Nanobody design against S-adenosylmethionine decarboxylase proenzyme

A binder at this site had to suit charged side chains, exposed backbone and hydrophobic surfaces lying close together, without burying polar groups that lacked partners. The target was S-adenosylmethionine decarboxylase proenzyme from the Microgenomates group, possibly a single domain of it. All structures and binding effects here came from computer models, not measurements.

Target sequence: MEPLRYHIIIDVNDVGDKELNDGPALSTFLNTLPGMIGMKVLNPPVVIEGVPENPGITGFVIIDFSHISIHTFTIYKKAMVDIFSCKKYSQEEALQAVLKHFNADRSKAKIKEVSWGL

Starting nanobody: EVQLVESGGGLVQPGGSLRLSCAASGFTFSSAYMAWFRQAPGKEREGVSGIFIYSGLTYYADSVKGRFTISSDNAKNTVYLQMNSLRPEDTAVYYCARLEYVEDDSGRLERYLYWGKGTLVTVSS

This is the structural model for those sequences.
Amino acid sequence: MEPLRYHIIIDVNDVGDKELNDGPALSTFLNTLPGMIGMKVLNPPVVIEGVPENPGITGFVIIDFSHISIHTFTIYKKAMVDIFSCKKYSQEEALQAVLKHFNADRSKAKIKEVSWGL
Amino acid sequence: EVQLVESGGGLVQPGGSLRLSCAASGFTFSSAYMAWFRQAPGKEREGVSGIFIYSGLTYYADSVKGRFTISSDNAKNTVYLQMNSLRPEDTAVYYCARLEYVEDDSGRLERYLYWGKGTLVTVSS
Repeated sequence: MEPLRYHIIIDVNDVGDKELNDGPALSTFLNTLPGMIGMKVLNPPVVIEGVPENPGITGFVIIDFSHISIHTFTIYKKAMVDIFSCKKYSQEEALQAVLKHFNADRSKAKIKEVSWGL
Repeated sequence: EVQLVESGGGLVQPGGSLRLSCAASGFTFSSAYMAWFRQAPGKEREGVSGIFIYSGLTYYADSVKGRFTISSDNAKNTVYLQMNSLRPEDTAVYYCARLEYVEDDSGRLERYLYWGKGTLVTVSS
């Protein structure tokens, strides 16, 4: 039996500079999002500030069923969320949590379910 | 027409200070991301510091953190780089840049835009 993969990508557009670069808030969000989708944090999130060539922040958290990453492109006013899990989760709950964190409405977001391993 | 004019370079001893200025024109300064880059002889151009003019949010290369400070004066359309505790490895031509990011067909962000002519900083005893 092949392992199941539930992988979504969420792009949030027109996000403010403050929301895109608040490292402490992103760390808190990565600590809380897994519980909202039925997962447990296995290691505290890592959040790293980008370089002048690519301003933004990158956060990563290891969860009991794989991982979540968030990357922000501040110049492009965009946040990119990657939720990879071998356990099924509610895409809608994940999307609503992401929208709330970035102070964005649904019209600013795109969500795709990704099939890979091709 | 975008114009970026750097000034303030010169010869300074190790441990010294310099302040670079970049006068900008030809674009909406208040909404820009402005940056300083540098290029030492035989090396590639590297990012030093950047500032979002609107929000004041700043970024620094690890090699200059705690020594360099980027700032701006929106009324004068000018960006500054205060360089303290200078070291010989800071010797380079310093360029002011206005960065734009353009997404290509593959989804890659292209980091490029307008450069000034540069101002030479030499740190030597």

Residues were numbered sequentially along each chain, not by an antibody scheme. The target's site comprised a loop around Pro52, Glu53 and Pro55, a neighboring strand bearing Glu49, and helical patches around Asp17 and Ile75. Each variant was made from, and compared with, the template, meaning the best design so far.

Y59K changed the binder's CDR2 Tyr59, which hydrogen-bonded to the target's Asn21 and Gly56 backbone and lay against Glu49, Pro52 and Pro55. The mutation was predicted to be neutral and was not kept. Lysine retained the Asn21 bond and formed a salt bridge with Glu49, perhaps offsetting the lost Pro52 and Gly56 contacts.

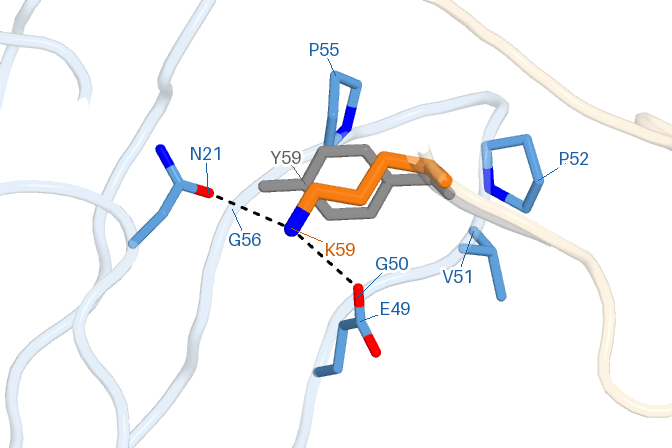
Y59K beside the target's Asn21, Glu49 and Pro55, with the old side chain gray, the new one orange and target residues blue. Here and below, any dashes link polar atoms that lie close in one sampled model; some don't hold up in repeat predictions, and the text doesn't count them.

Y33F and Y59F removed the hydroxyls from Tyr59 and from CDR1 Tyr33, which hydrogen-bonded to the target's Pro52 backbone and touched Pro55 and Ile75. Predicted affinity decreased sharply, and the variant could not be placed reliably. Lost hydrogen bonds were a plausible cause, though neither mutation was isolated.

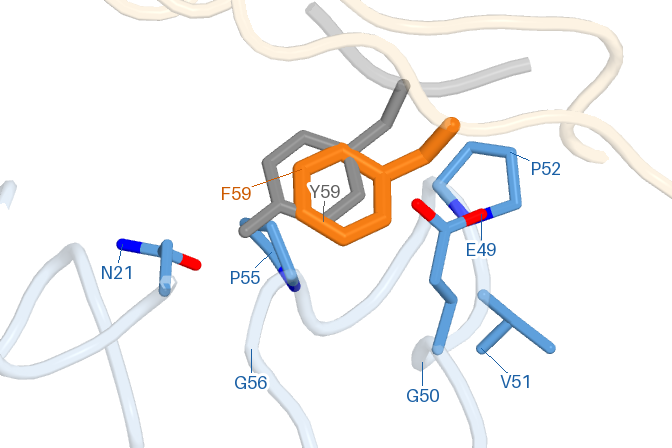
Y59F near the target's Asn21, Glu49 and Gly56.

L113I altered a CDR3 leucine with no persistent target contact. It was predicted to stabilize the complex and entered the template. Isoleucine made no lasting contact either, so the interface did not explain the gain.

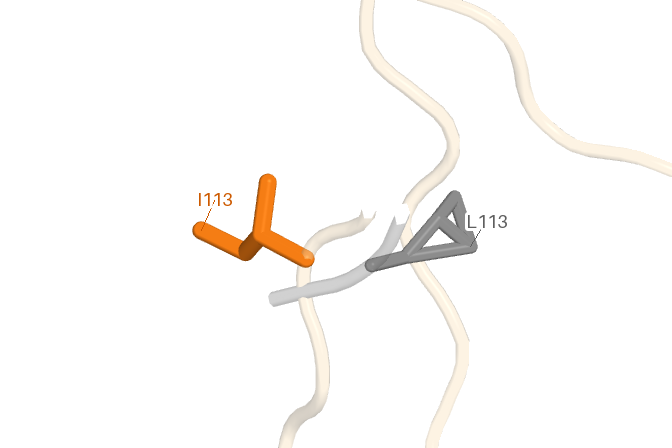
L113I, with no target residue close enough to draw.

Y59R was paired with L109N, replacing Tyr59 along the target loop and CDR3 Leu109, which rested on the target's Tyr76. The pair was expected to hurt. Arginine kept the Asn21 and Gly56 bonds and added a Glu49 salt bridge, but Asn109 left Tyr76 and only grazed Lys78. The binder's Ser55 also lost its hydrogen bond to the target's Asp17. These losses may have outweighed the new charge pair.

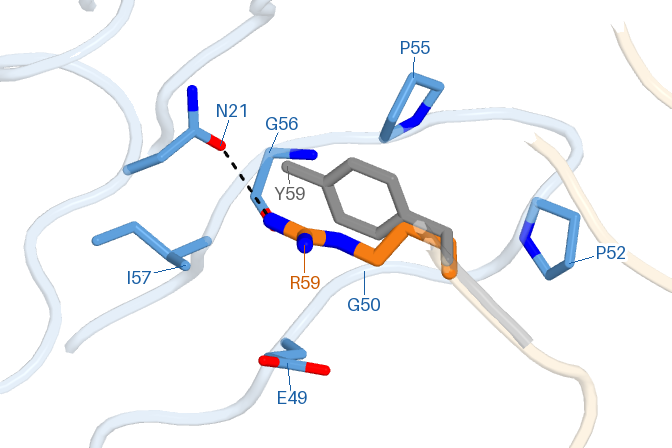
Y59R among the target's Asn21, Glu49 and Gly56.

F52W and L109Q replaced CDR2 Phe52, which contacted the target's Pro55, Thr74 and Ile75, and Leu109 beside Tyr76. The result was computed to be unfavorable. Tryptophan hydrogen-bonded to Thr74 but lost Pro55, while glutamine only brushed Lys78. The binder's Arg111 gained contact with Tyr76, and the bond from Ser55 to Asp17 disappeared. Poorer hydrophobic fit at either position could have been responsible.

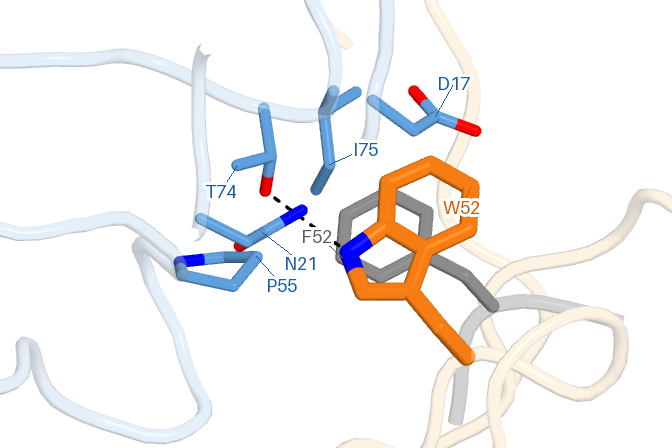
F52W beside the target's Pro55, Thr74 and Ile75.

Y33S alone removed the ring that touched the target's Pro55 and Ile75 and held a hydroxyl against the Pro52 backbone. It was predicted to destabilize the complex severely, and no dependable binding mode emerged. Serine was probably too short to do either job.

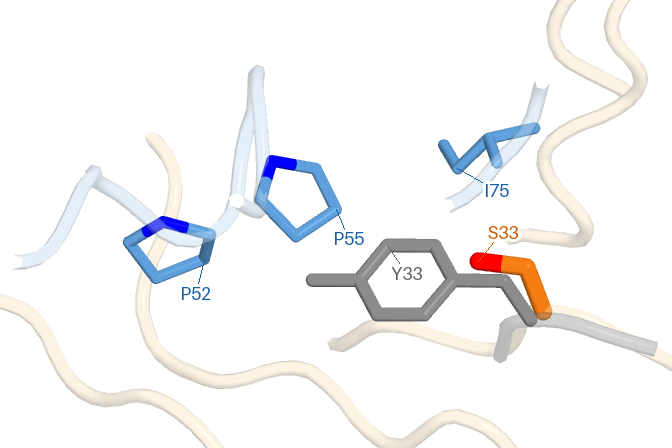
Y33S laid onto the earlier design's pose, near the target's Pro52, Pro55 and Ile75.

F52Y and Y101W enlarged Phe52, beside the target's Pro55, Thr74 and Ile75, and CDR3 Tyr101, against Ile75 and Tyr76. Predicted affinity decreased. Tyr52 exchanged its old partners for Asp17, while Trp101 kept Ile75 but traded Tyr76 for Asn54 and Phe73. The larger rings apparently fitted less well, though their separate effects were unknown.

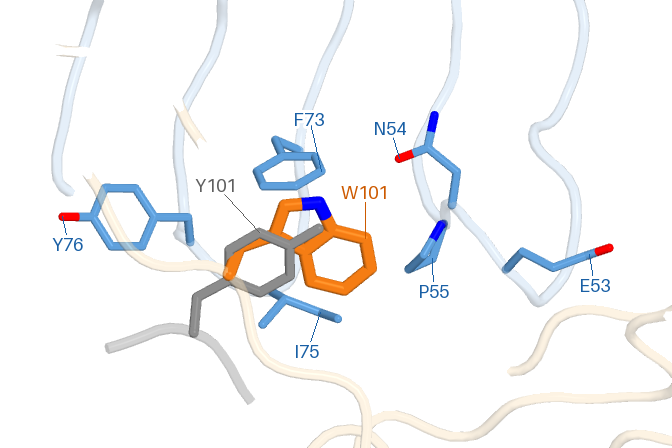
Y101W near the target's Asn54, Phe73, Ile75 and Tyr76.

Y33M and Y59F replaced the tyrosines bonded to the target's backbone at Pro52 and Gly56, respectively. The combination was predicted to be strongly deleterious, and its placement was uncertain. Both replacements were hydrophobic, but neither could supply the hydroxyl's hydrogen bond, which may have mattered.

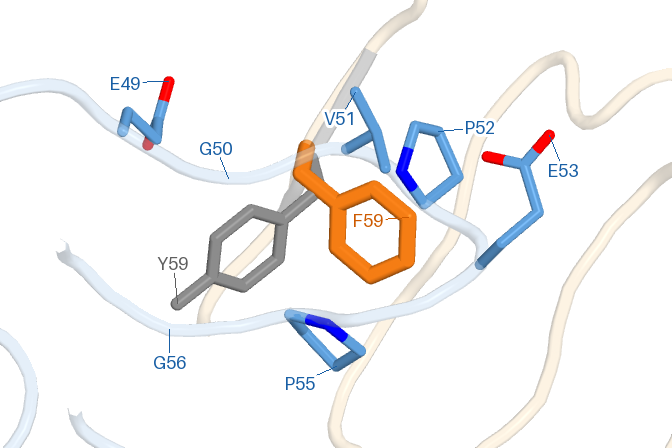
Y59F laid onto the earlier design's pose, near the target's Glu49, Pro52 and Gly56.

Y33L came with T58H, changing Tyr33 at the target's Pro52, Pro55 and Ile75, and a CDR2 threonine that only skimmed Glu49. This was expected to hurt badly, and the model found no trustworthy arrangement. Losing Tyr33 seemed the likelier cause, although histidine could have contributed.

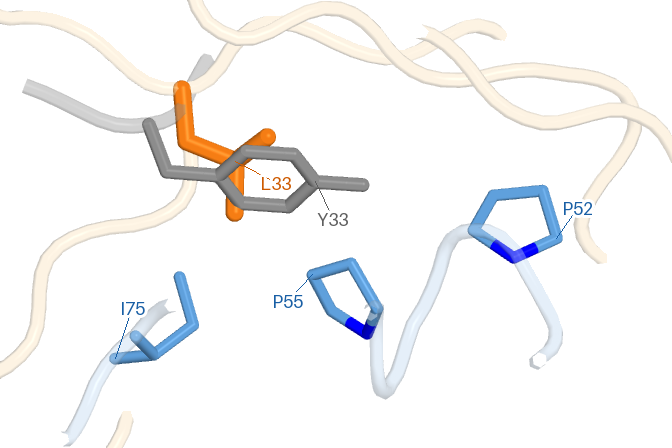
Y33L beside the target's Pro52, Pro55 and Ile75.

Y101P and V102I changed Tyr101, against the target's Ile75 and Tyr76, and its neighbor Val102, which had no stable contact. Predicted affinity increased, and both mutations joined the template. Proline kept both partners, and Ile102 lightly touched Tyr76. The binder's Leu109 also reached Lys78, and its Glu110 backbone hydrogen-bonded to Tyr76. Proline's rigid ring may have settled CDR3 against this patch, but the credit belonged to the pair.

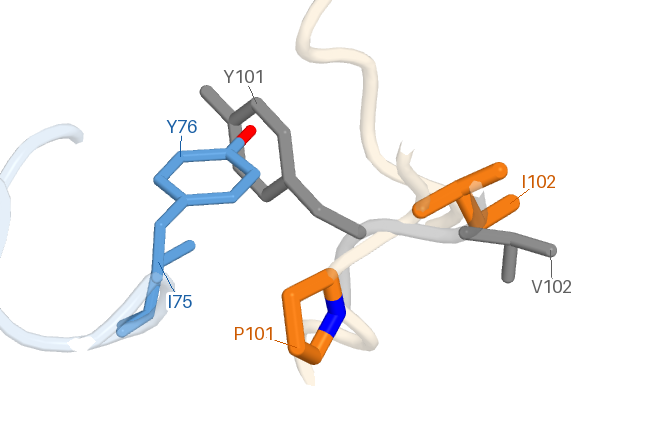
Y101P and V102I beside the target's Ile75 and Tyr76.

Y33A and Y59K replaced Tyr33, bonded to the target's Pro52 backbone, and Tyr59, now bonded to Thr74 as well as Asn21 and Gly56. The variant was computed to be highly unfavorable and could not be positioned with confidence. Since Y59K had been predicted to be neutral on an earlier template, losing the Tyr33 ring and hydroxyl was the likelier explanation.

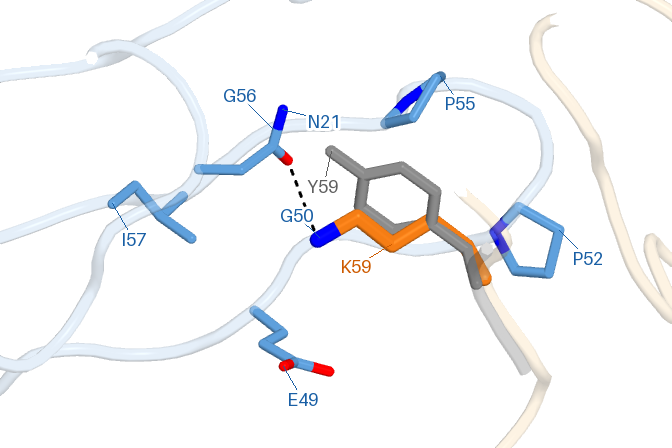
Y59K near the target's Asn21, Glu49 and Pro55.

P101E put an acid in place of the proline touching the target's Ile75 and Tyr76. It was predicted to destabilize the complex. Glutamate retained only Tyr76, and the recently gained Leu109 and Glu110 contacts vanished. A flexible, charged residue probably suited this hydrophobic surface poorly.

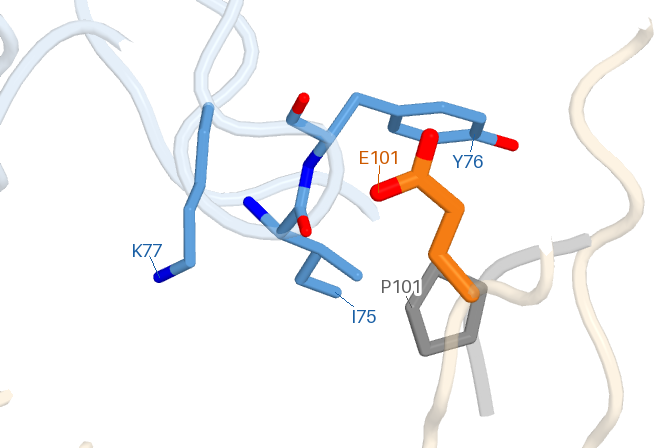
P101E near the target's Ile75, Tyr76 and Lys77.

L57Y and R111L replaced CDR2 Leu57, which touched the target's Asn21, and CDR3 Arg111, which lay against Glu53 and hydrogen-bonded to its backbone. Together they were predicted to be beneficial and were carried forward. Tyr57 spread across Asp17, Lys18 and Asn21, while Leu111 settled on Ile75 and Tyr76. Broader coverage of both helical patches seemingly outweighed losing the arginine's bond, along with Leu109's Lys78 contact and Glu110's Tyr76 bond. Neither mutation was tested alone.

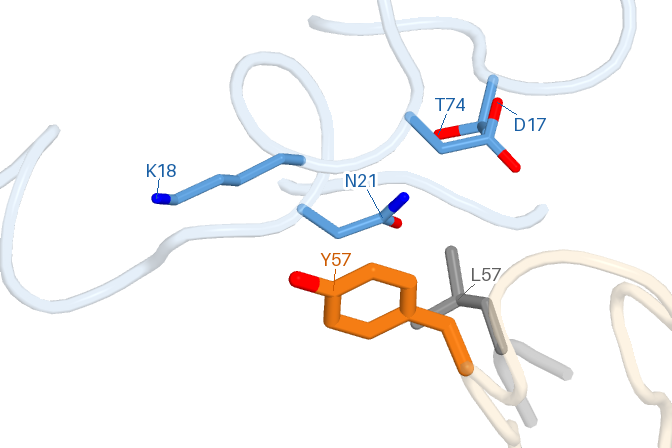
L57Y beside the target's Asp17, Lys18 and Asn21.

L109F substituted an aromatic ring for the leucine on the target's Tyr76. Predicted affinity was essentially unchanged, and the template kept leucine. Phenylalanine met the same partner, suggesting that either hydrophobic side chain sufficed.

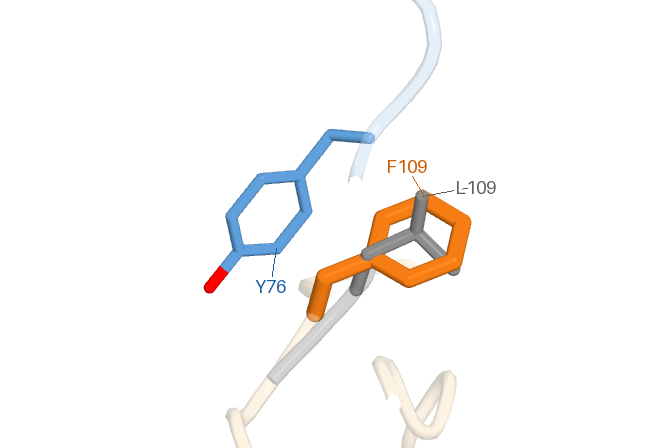
L109F against the target's Tyr76.

Y57N and P101D replaced Tyr57, spanning the target's Asp17, Lys18 and Asn21, and Pro101, on Ile75 and Tyr76. Predicted affinity fell steeply. Asparagine made only glancing contact with Asp17 and Asn21, aspartate lost Ile75, and Ser55 lost its Asp17 bond. The small polar residues probably left both patches poorly covered.

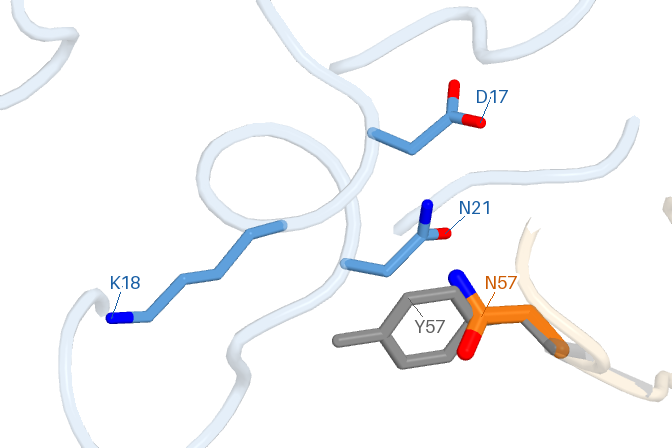
Y57N near the target's Asp17, Lys18 and Asn21.

F52I removed the ring contacting the target's Pro55, Thr74 and Ile75. The mutation was expected to hurt. Isoleucine reached only Thr74, and the binder's Tyr59 exchanged its Gly56 backbone bond for one to Thr74. Like tryptophan and tyrosine, isoleucine missed Pro55, suggesting that phenylalanine's particular shape mattered.

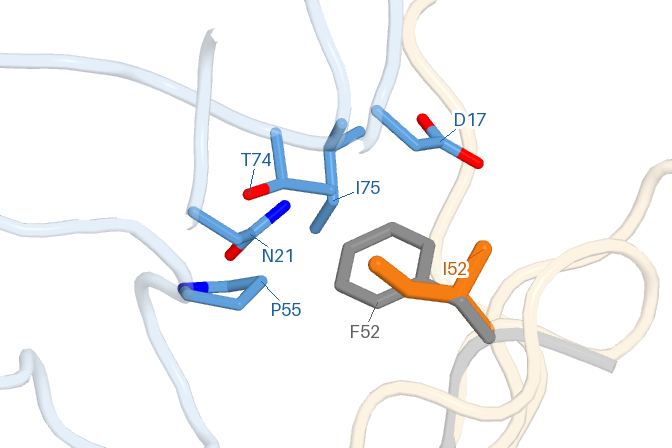
F52I near the target's Pro55, Thr74 and Ile75.

Y33S was tried on the updated template, where Tyr33 still engaged the target's Pro52, Pro55 and Ile75. It was again predicted to be strongly deleterious. Serine only grazed Ile75, and the binder's Phe37, Phe52 and Tyr57 lost Glu53, Pro55 and Asp17, respectively. New contacts elsewhere, including a salt bridge from the binder's Lys65 to Glu49, did not compensate. Tyr33 thus appeared to position the surrounding interface.

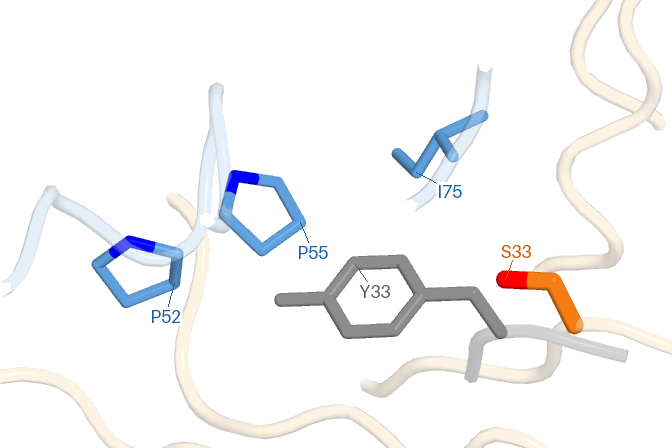
Y33S beside the target's Pro52, Pro55 and Ile75.

The best design carried L57Y, Y101P, V102I, R111L and L113I. Its predicted affinity was far higher than that of the starting nanobody, and its interface was modelled with confidence.

Final nanobody: EVQLVESGGGLVQPGGSLRLSCAASGFTFSSAYMAWFRQAPGKEREGVSGIFIYSGYTYYADSVKGRFTISSDNAKNTVYLQMNSLRPEDTAVYYCARLEPIEDDSGRLELYIYWGKGTLVTVSS

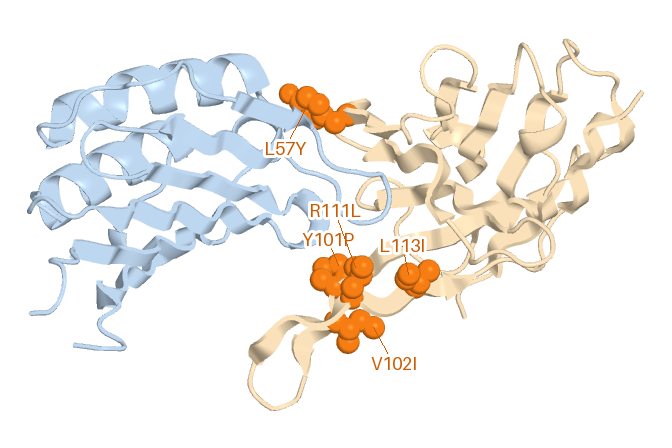
The final complex, with the target pale blue, the binder pale orange and side chains differing from the start shown as orange spheres.

Overall, the predictions favored tyrosine at binder position 33, joining the target's Pro52 backbone to Pro55 and Ile75, and phenylalanine at 52, spanning Pro55, Thr74 and Ile75. Position 59 accepted tyrosine or lysine, both able to hydrogen-bond to Asn21. The target's Asp17 helix was best served by the binder's Ser55 and a broad ring at 57, while framework Phe37 and Gly47 held the target's Glu53.

Around the target's Ile75 and Tyr76, the predictions favored hydrophobic CDR3 residues: Leu99, Pro101, leucine or phenylalanine at 109, and Leu111. They argued against replacing Tyr33 or Phe52 and against an acid at 101. Small or medium polar residues at 57 and 109 also looked best avoided, although these were seen only alongside other mutations.